Mutating a helical minibinder against sirohydrochlorin chelatase

The site on this sirohydrochlorin chelatase from Larsenimonas poses a problem of mixed chemistry. Aromatic and aliphatic side chains, spread over helices and loops, lie among histidines and charged residues. A binder must cover the nonpolar surface without crowding it, while leaving the nearby polar groups either paired or exposed to water.

The target sequence, possibly a single domain of the enzyme, was: MKTAYVLMAHGSPDTQWQQPFQELEAHLKQRAEARVEMAYMELCDPLLEDTIANLDKEGFERIDILPLFFAVGRHLRKDVPAQIEAMSERHPGLSIQLMPPVGQHPAFTDALIRIIEEGIGGQNVD

The starting design, a 66-residue minibinder, was: MSLPRRLDRDIAFAQREIARLLRRGRPEDEKELDIAGDALMVAVVLRAEVRRELRARGLTDDDDPQ

Structure prediction before any mutation:
């Protein structure tokens, strides 16, 4: 099954908020064998719907969306599932799956612990 | 500028803007605070991972992982 992975963030018109996501996307594309794309819910390109439509045209059969969110808020409980349902209806040959947000993954907890342990060592950042 | 140094800059920007938004305390800033928090966390986690990769190769923050 031809599968793509879409990293999803809220979006912002301020390009400085986009830079960490762009750096993550670039780093992952250098390492991953699978297709990875960055997409935004609103306010900046590429928008999620446009990314999904392009991947459908390219012959992908499954898209797994990873929300780069650290708290479960209104978007994850209501807005994102509704948007995914609408896109699934518009793209009937495409399986669109919402992955758990990155903040819930045990690997994220491990990374957080490592960062905290480094900071407890008395390191000043500036 | 290397990737770790660019991430340092991104982290510093996010920290300053989050502090500013919190001091201002306007309800309409809630969405920007969510975006800022997610961006900060991505930058911090990526920076930690890239630094680990570089240290495993005997390299420093002035180097790129590629």
């Amino acid at each position: 099954m031809k599968t793509a992975y879409v990293l999803m963030a809220h979006g912002s018109p301020d390009t400085q908020w986009q830079q960490p996501f762009q750096e993550l996307e670039a780093h992952l594309k250098q390492r991953a064998e699978a297709r990875v794309e960055m997409a935004y819910m609103e306010l900046c390109d590429p928008l999620l719907e446009d990314t999904i439509a392009n991947l459908d045209k390219e012959g992908f059969e499954r898209i797994d969306i990873l929300p780069l969110f650290f708290a479960v808020g209104r978007h994850l409980r209501k807005d994102v599932p509704a948007q995914i349902e609408a896109m699934s209806e518009r793209h009937p040959g495409l399986s669109i799956q919402l992955m758990p947000p990155v903040g819930q993954h045990p690997a994220f907890t491990d990374a957080l612990i490592r960062i905290i342990e480094e900071g407890i060592g008395g390191q000043n950042v500036d | 500028m290397s990737l770790p140094r660019r991430l340092d800059r991104d982290i510093a920007f996010a920290q300053r803007e989050i502090a500013r938004l919190l001091r201002r305390g306007r309800p309409e800033d809630e969405k920007e605070l969510d975006i800022a928090g997610d961006a900060l966390m991505v930058a911090v986690v990526l920076r930690a991972e890239v630094r680990r990769e570089l240290r495993a190769r005997g390299l420093t923050d002035d180097d790129d992982p590629q």

All structures and outcomes described here were computed, with changes in binding inferred from how a structure prediction model rated each interface, and none was measured. Each candidate was made from the template, the best design up to that point, and compared with it. Mutations always refer to the binder.

In the starting model, the binder's first helix lay against target Q16, W17, P20 and E23. Its second helix ran from target H10 and E42, across a nonpolar patch including F21, L24, F70 and F108, to H27, R31 and I115. The binder's tail touched target H27 and Q30.

1. D10S+A36L+R52Y ranked worse than the template. Binder D10, in the first helix, had rested on target P20, while A36 and R52, in the second, had met target W17 and R114. The candidate could not be placed reliably, so its new contacts were unknown. Removing the like-charge pairing of the arginines might have been expected to help, but any benefit was hidden in the combination.

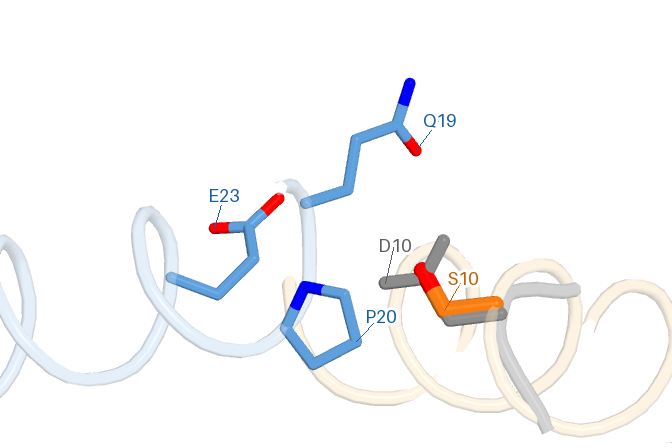
Binder mutation D10S beside target Q19, P20 and E23, with the old side chain in gray, the new one in orange and target residues in blue. Throughout, dashed lines are the polar contacts of just the one model drawn; only those that persist from model to model count as bonds in the text.

2. I35V+A36I+D38K scored far below the template. Binder I35 had covered target H10 and W17, and D38 had lain against target F69 and F70, hydrogen-bonding to the F70 backbone. No dependable binding mode emerged. Lysine cannot accept a hydrogen bond as aspartate does, which offered one explanation, although the reshaped side chains next to target W17 could also have contributed.

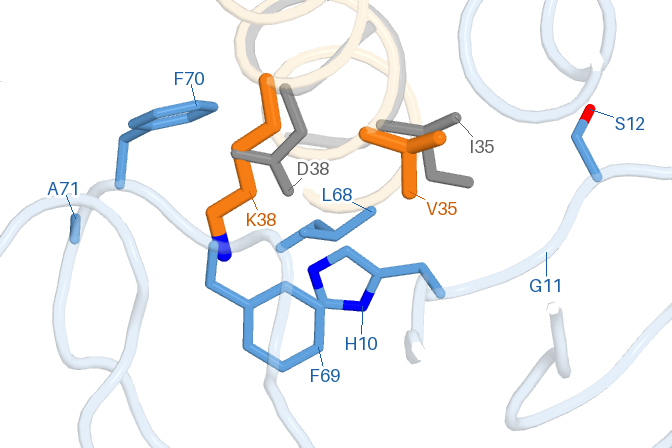
D38K and I35V, laid onto the template's pose, near target H10, G11, S12, F69 and F70.

3. R6Q+V42A+Q66R was predicted to destabilize the complex greatly. Binder R6 had formed a salt bridge with target E23, V42 had sat among target P20, F21, L24 and F70, and the terminal Q66 had touched target Q30. The model found no convincing arrangement for this candidate. A hollow left by alanine and the loss of a charge pair were both plausible causes.

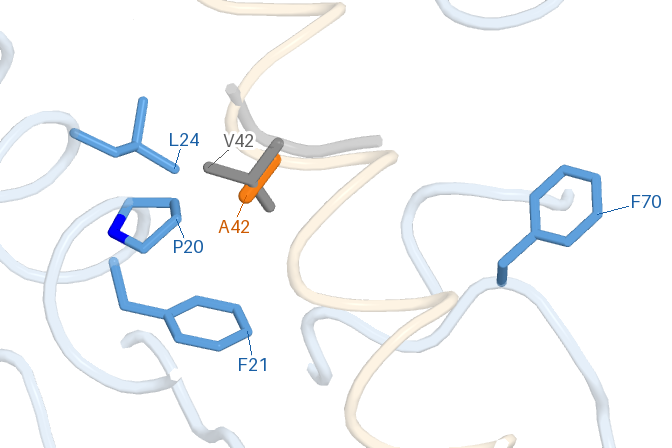
V42A among target P20, F21, L24 and F70.

4. K31P ranked about level with the template and was not retained. Binder K31, early in the second helix, had made a salt bridge with target E42, whereas proline made no lasting contact. That bridge apparently contributed little, as is common for exposed charge pairs, and proline is often tolerated near the start of a helix.

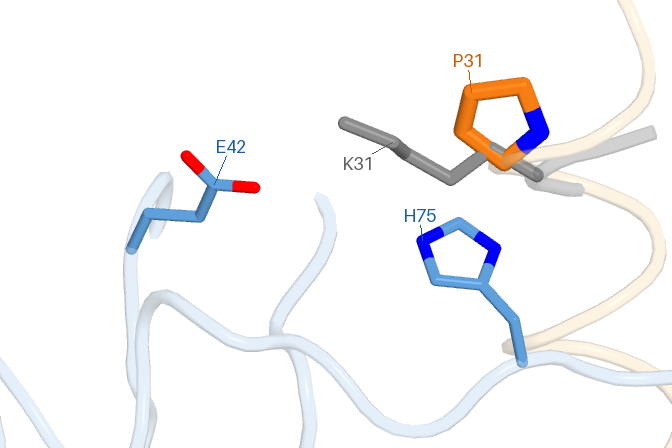
K31P near target E42 and H75.

5. L3Y scored below the template. Binder L3, at the beginning of the first helix, had leaned on target E23. With tyrosine, the binder's placement became uncertain. The larger ring may have suited this edge less well, but no contacts were available to test that idea.

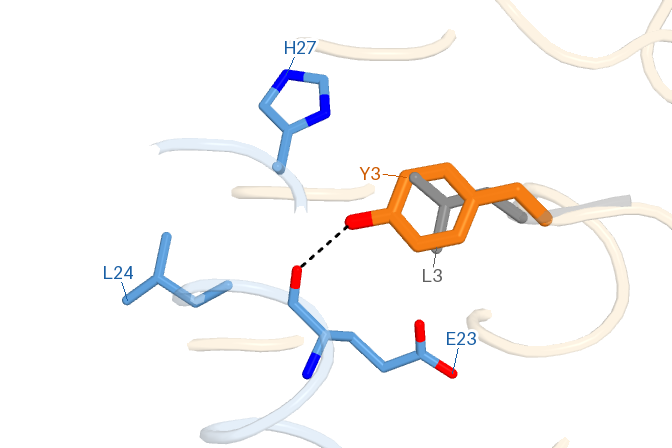
L3Y beside target E23, L24 and H27.

6. E53P was predicted to destabilize the complex. Binder E53, late in the second helix, had hydrogen-bonded to target H27 and formed a salt bridge with target R31. Proline kept neither interaction, and binder P65 also left target H27. Because proline lacks a backbone NH, distortion of the helix could have mattered as much as the missing carboxylate.

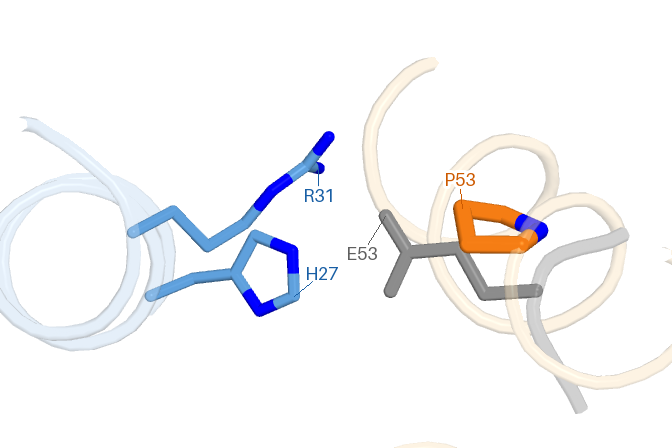
E53P opposite target H27 and R31.

7. L3V+K31Q+E53N scored much the same as the template, which was kept. Binder Q31 exchanged the salt bridge for a hydrogen bond to target E42 and also lay against target H10. Binder V3 only grazed target E23, N53 scarcely reached target H27, and P65 again lost its contact. Either the gains at position 31 offset these losses, or the E53 interactions were dispensable and the previous result owed more to proline itself.

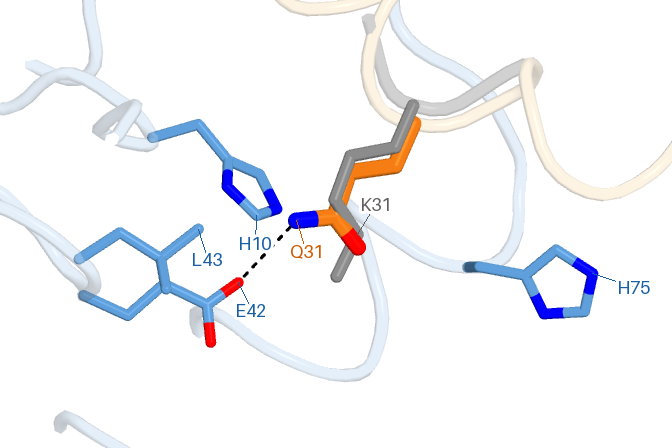
K31Q with target H10, E42, L43 and H75.

8. L3N+D10A+A39V ranked worse. Binder N3 made only slight contact with target E23, while A10 stayed on target P20. In the second helix, V39 added target P20 to the W17 and F21 contacts that alanine had made, and binder S2 gained a hydrogen bond to the target E23 backbone. However, binder I35, D38 and P65 lost their packing on target W17, F70 and H27, respectively. The branched valine may have displaced its neighbors, although its effect was not isolated.

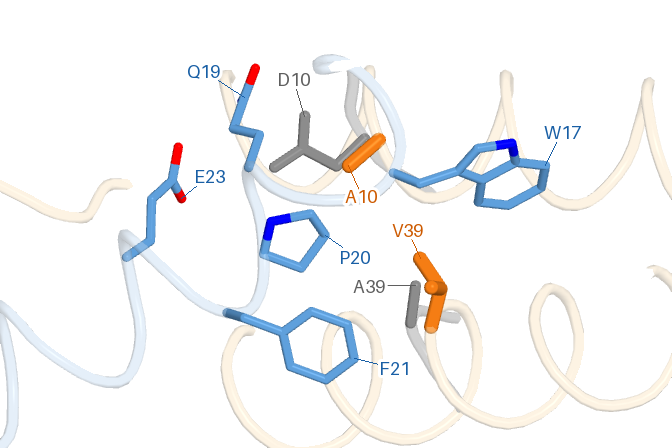
A39V and D10A against target W17, Q19, P20, F21 and E23.

9. A39W+V42W+A48F fell far below the template in the ranking. These second-helix positions had fitted against the target's nonpolar surface: A39 on W17 and F21, V42 in the patch around F21 and L24, and A48 on I115. No credible pose remained. The aromatic replacements were probably too large, taken together, for a helix lying so close to the target.

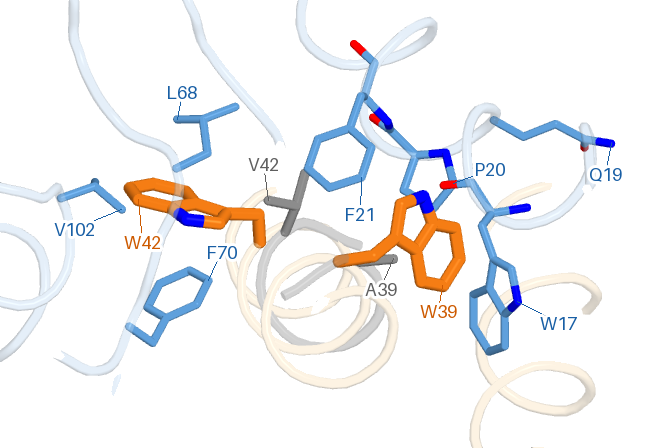
V42W and A39W, laid onto the template's pose, near target W17, P20, F21, L68 and F70.

10. E17Q+E32I+E53I was predicted to destabilize the complex severely. Binder E17, in the first helix, had rested against target W17, E32 had hydrogen-bonded to that tryptophan, and E53 had engaged target H27 and R31. The model could not settle on a placement. Isoleucine cannot replace these polar interactions, and the binder had also shed considerable negative charge, but the responsible change could not be identified.

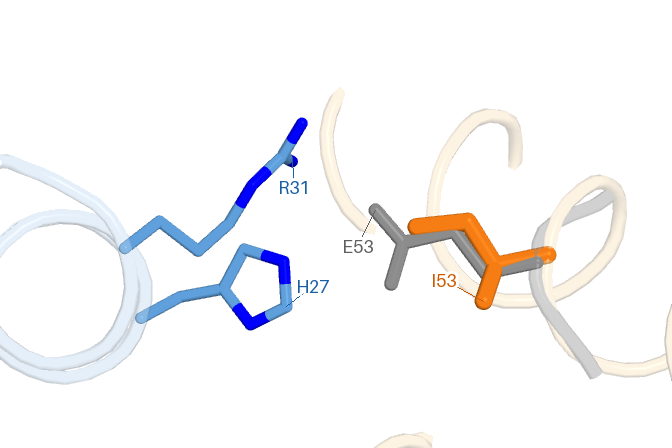
E53I, laid onto the template's pose, facing target H27 and R31.

11. K31Y+D34A+V45L was predicted to stabilize the complex and became the template. In place of lysine's salt bridge, binder Y31 hydrogen-bonded to target E42 and the G11 backbone, and packed against target H10 and L43. Tyrosine plausibly suited these loops by combining a broad ring with a polar tip. Binder A34 gave up aspartate's marginal contact with target H10, and L45 met target F108 as valine had. Elsewhere, binder R6 gained packing on target E23, while D38 and V42 lost theirs on target F70. The new contacts pointed to Y31, but the gain could be assigned only to the whole set.

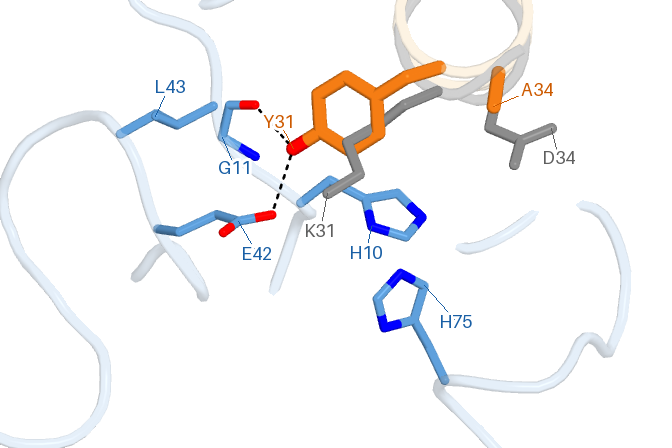
K31Y and D34A near target H10, G11, E42, L43 and H75.

12. L3D ranked worse than the new template. Where leucine had packed against target E23, aspartate hardly reached it, and a new hydrogen bond from binder S2 to target H27 did not compensate. A short acidic side chain probably offered too little nonpolar surface, as well as an unsuitable charge beside a glutamate.

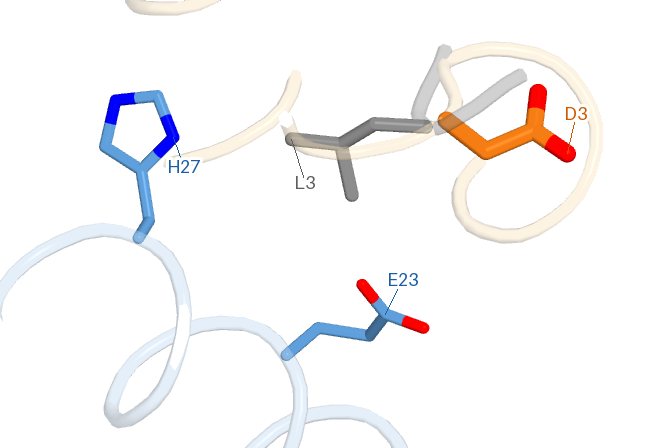
L3D near target E23 and H27.

13. L3Y+D10H+P65H scored below the template. Binder Y3 packed on target E23 and H27 and hydrogen-bonded to the E23 backbone. Binder H10 replaced an aspartate that had sat close to the like-charged target E23, and it hydrogen-bonded to both Q19 and E23. In the tail, H65 lost proline's contact with target H27. The mostly richer contacts did not explain the decline, although L3Y had already fared poorly alone.

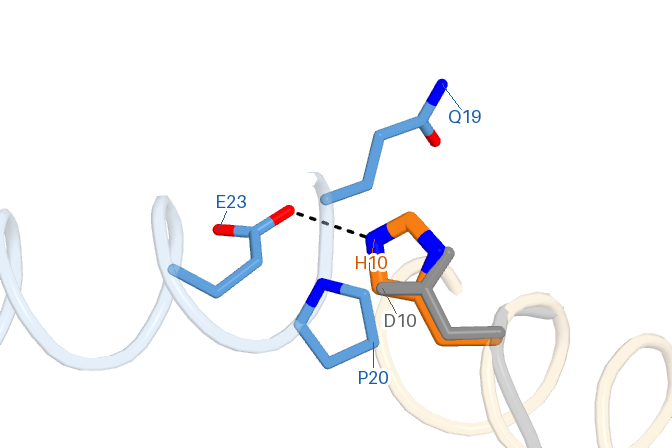
D10H beside target Q19, P20 and E23.

14. D10H scored above the template and was carried forward. Binder H10 again hydrogen-bonded to target Q19 and E23, packing against both as well as P20. Histidine presumably suited this position because it removed the repulsion between carboxylates and supplied a donor on a flat ring. Binder A39 and M41 gained contacts with target P20 and F69, respectively, while R6 and A43 lost packing on target E23 and P20. By comparison, the previous decline could be traced to L3Y, P65H or both.

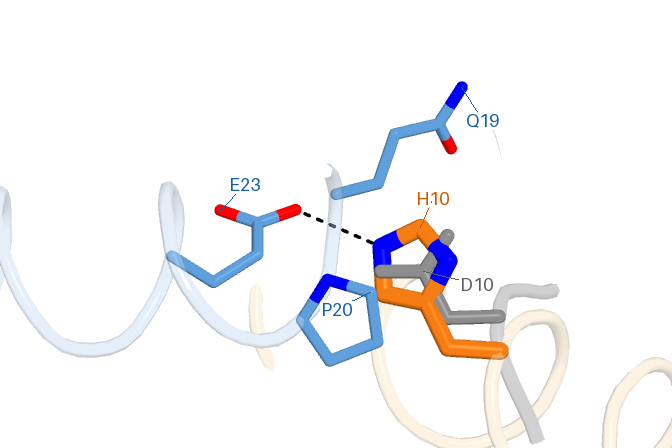
D10H with target Q19, P20 and E23.

15. A36I ranked worse. Isoleucine lay against target W17 as alanine had, and binder D38, V42 and A43 regained packing on target F70 or P20. However, binder Y31 lost its hydrogen bond to the target G11 backbone and its contact with L43, and I35 left target S12. The extra bulk appeared to shift the helix away from these loops, consistent with the poor ranking of earlier combinations that enlarged A36.

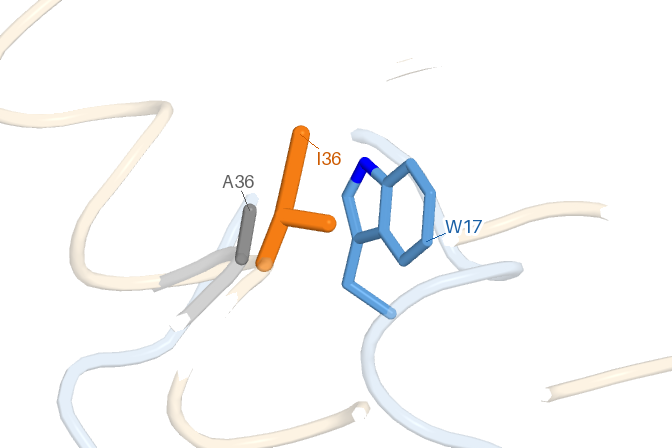
A36I against target W17.

16. L7Q+A14I+R51K was predicted to destabilize the complex substantially. Binder Q7 largely gave up leucine's contact with target E23, and I14 took alanine's place on target W17. In the second helix, K51 only brushed target E118 and N124, where arginine had formed a salt bridge with E118. Binder L3, R6 and H10 also lost, respectively, their packing, salt bridge and hydrogen bond with target E23. This suggested that the first helix had shifted, perhaps through crowding at position 14, though the mutations were not separated.

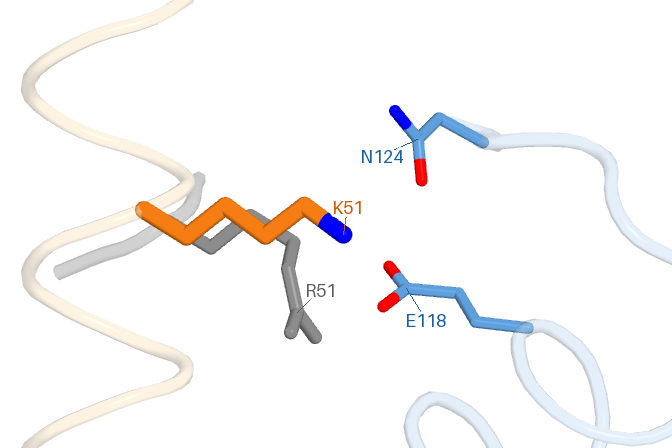
R51K near target E118 and N124.

The best design was therefore candidate 14, which carried D10H+K31Y+D34A+V45L. It ranked far better than the starting design, and its interface was predicted with confidence. Its sequence was: MSLPRRLDRHIAFAQREIARLLRRGRPEDEYELAIAGDALMVAVLLRAEVRRELRARGLTDDDDPQ

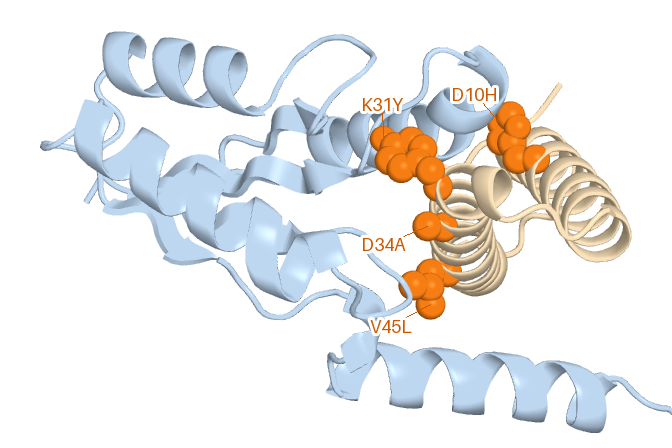
The whole final complex, with the target in pale blue, the binder in pale orange and the side chains that differ from the start as orange spheres.

The predictions favored a closely fitted nonpolar center with polar partners around it. Binder I35, M41, V42, L45 and L46 provided flexible or medium-sized hydrophobic cover for target W17, F21, L24, F70 and F108. Alanine was preferred at binder position 36, against target W17, and probably at 14 and 39, although those were changed only in combinations. Around target E23, the favored binder residues were histidine at 10 and leucine at 3, supported by R6 and L7. Toward the target's H10, G11 and E42 loops, the best design presented tyrosine at 31, accompanied by A34 and L45. It also retained binder E32, D38, R51 and E53 as partners for target W17, the F70 backbone, E118 and R31, respectively, although their individual importance remained uncertain. The predictions argued against added bulk facing target W17 and F21, acidic side chains beside target E23, tyrosine at binder position 3, and proline late in the second helix.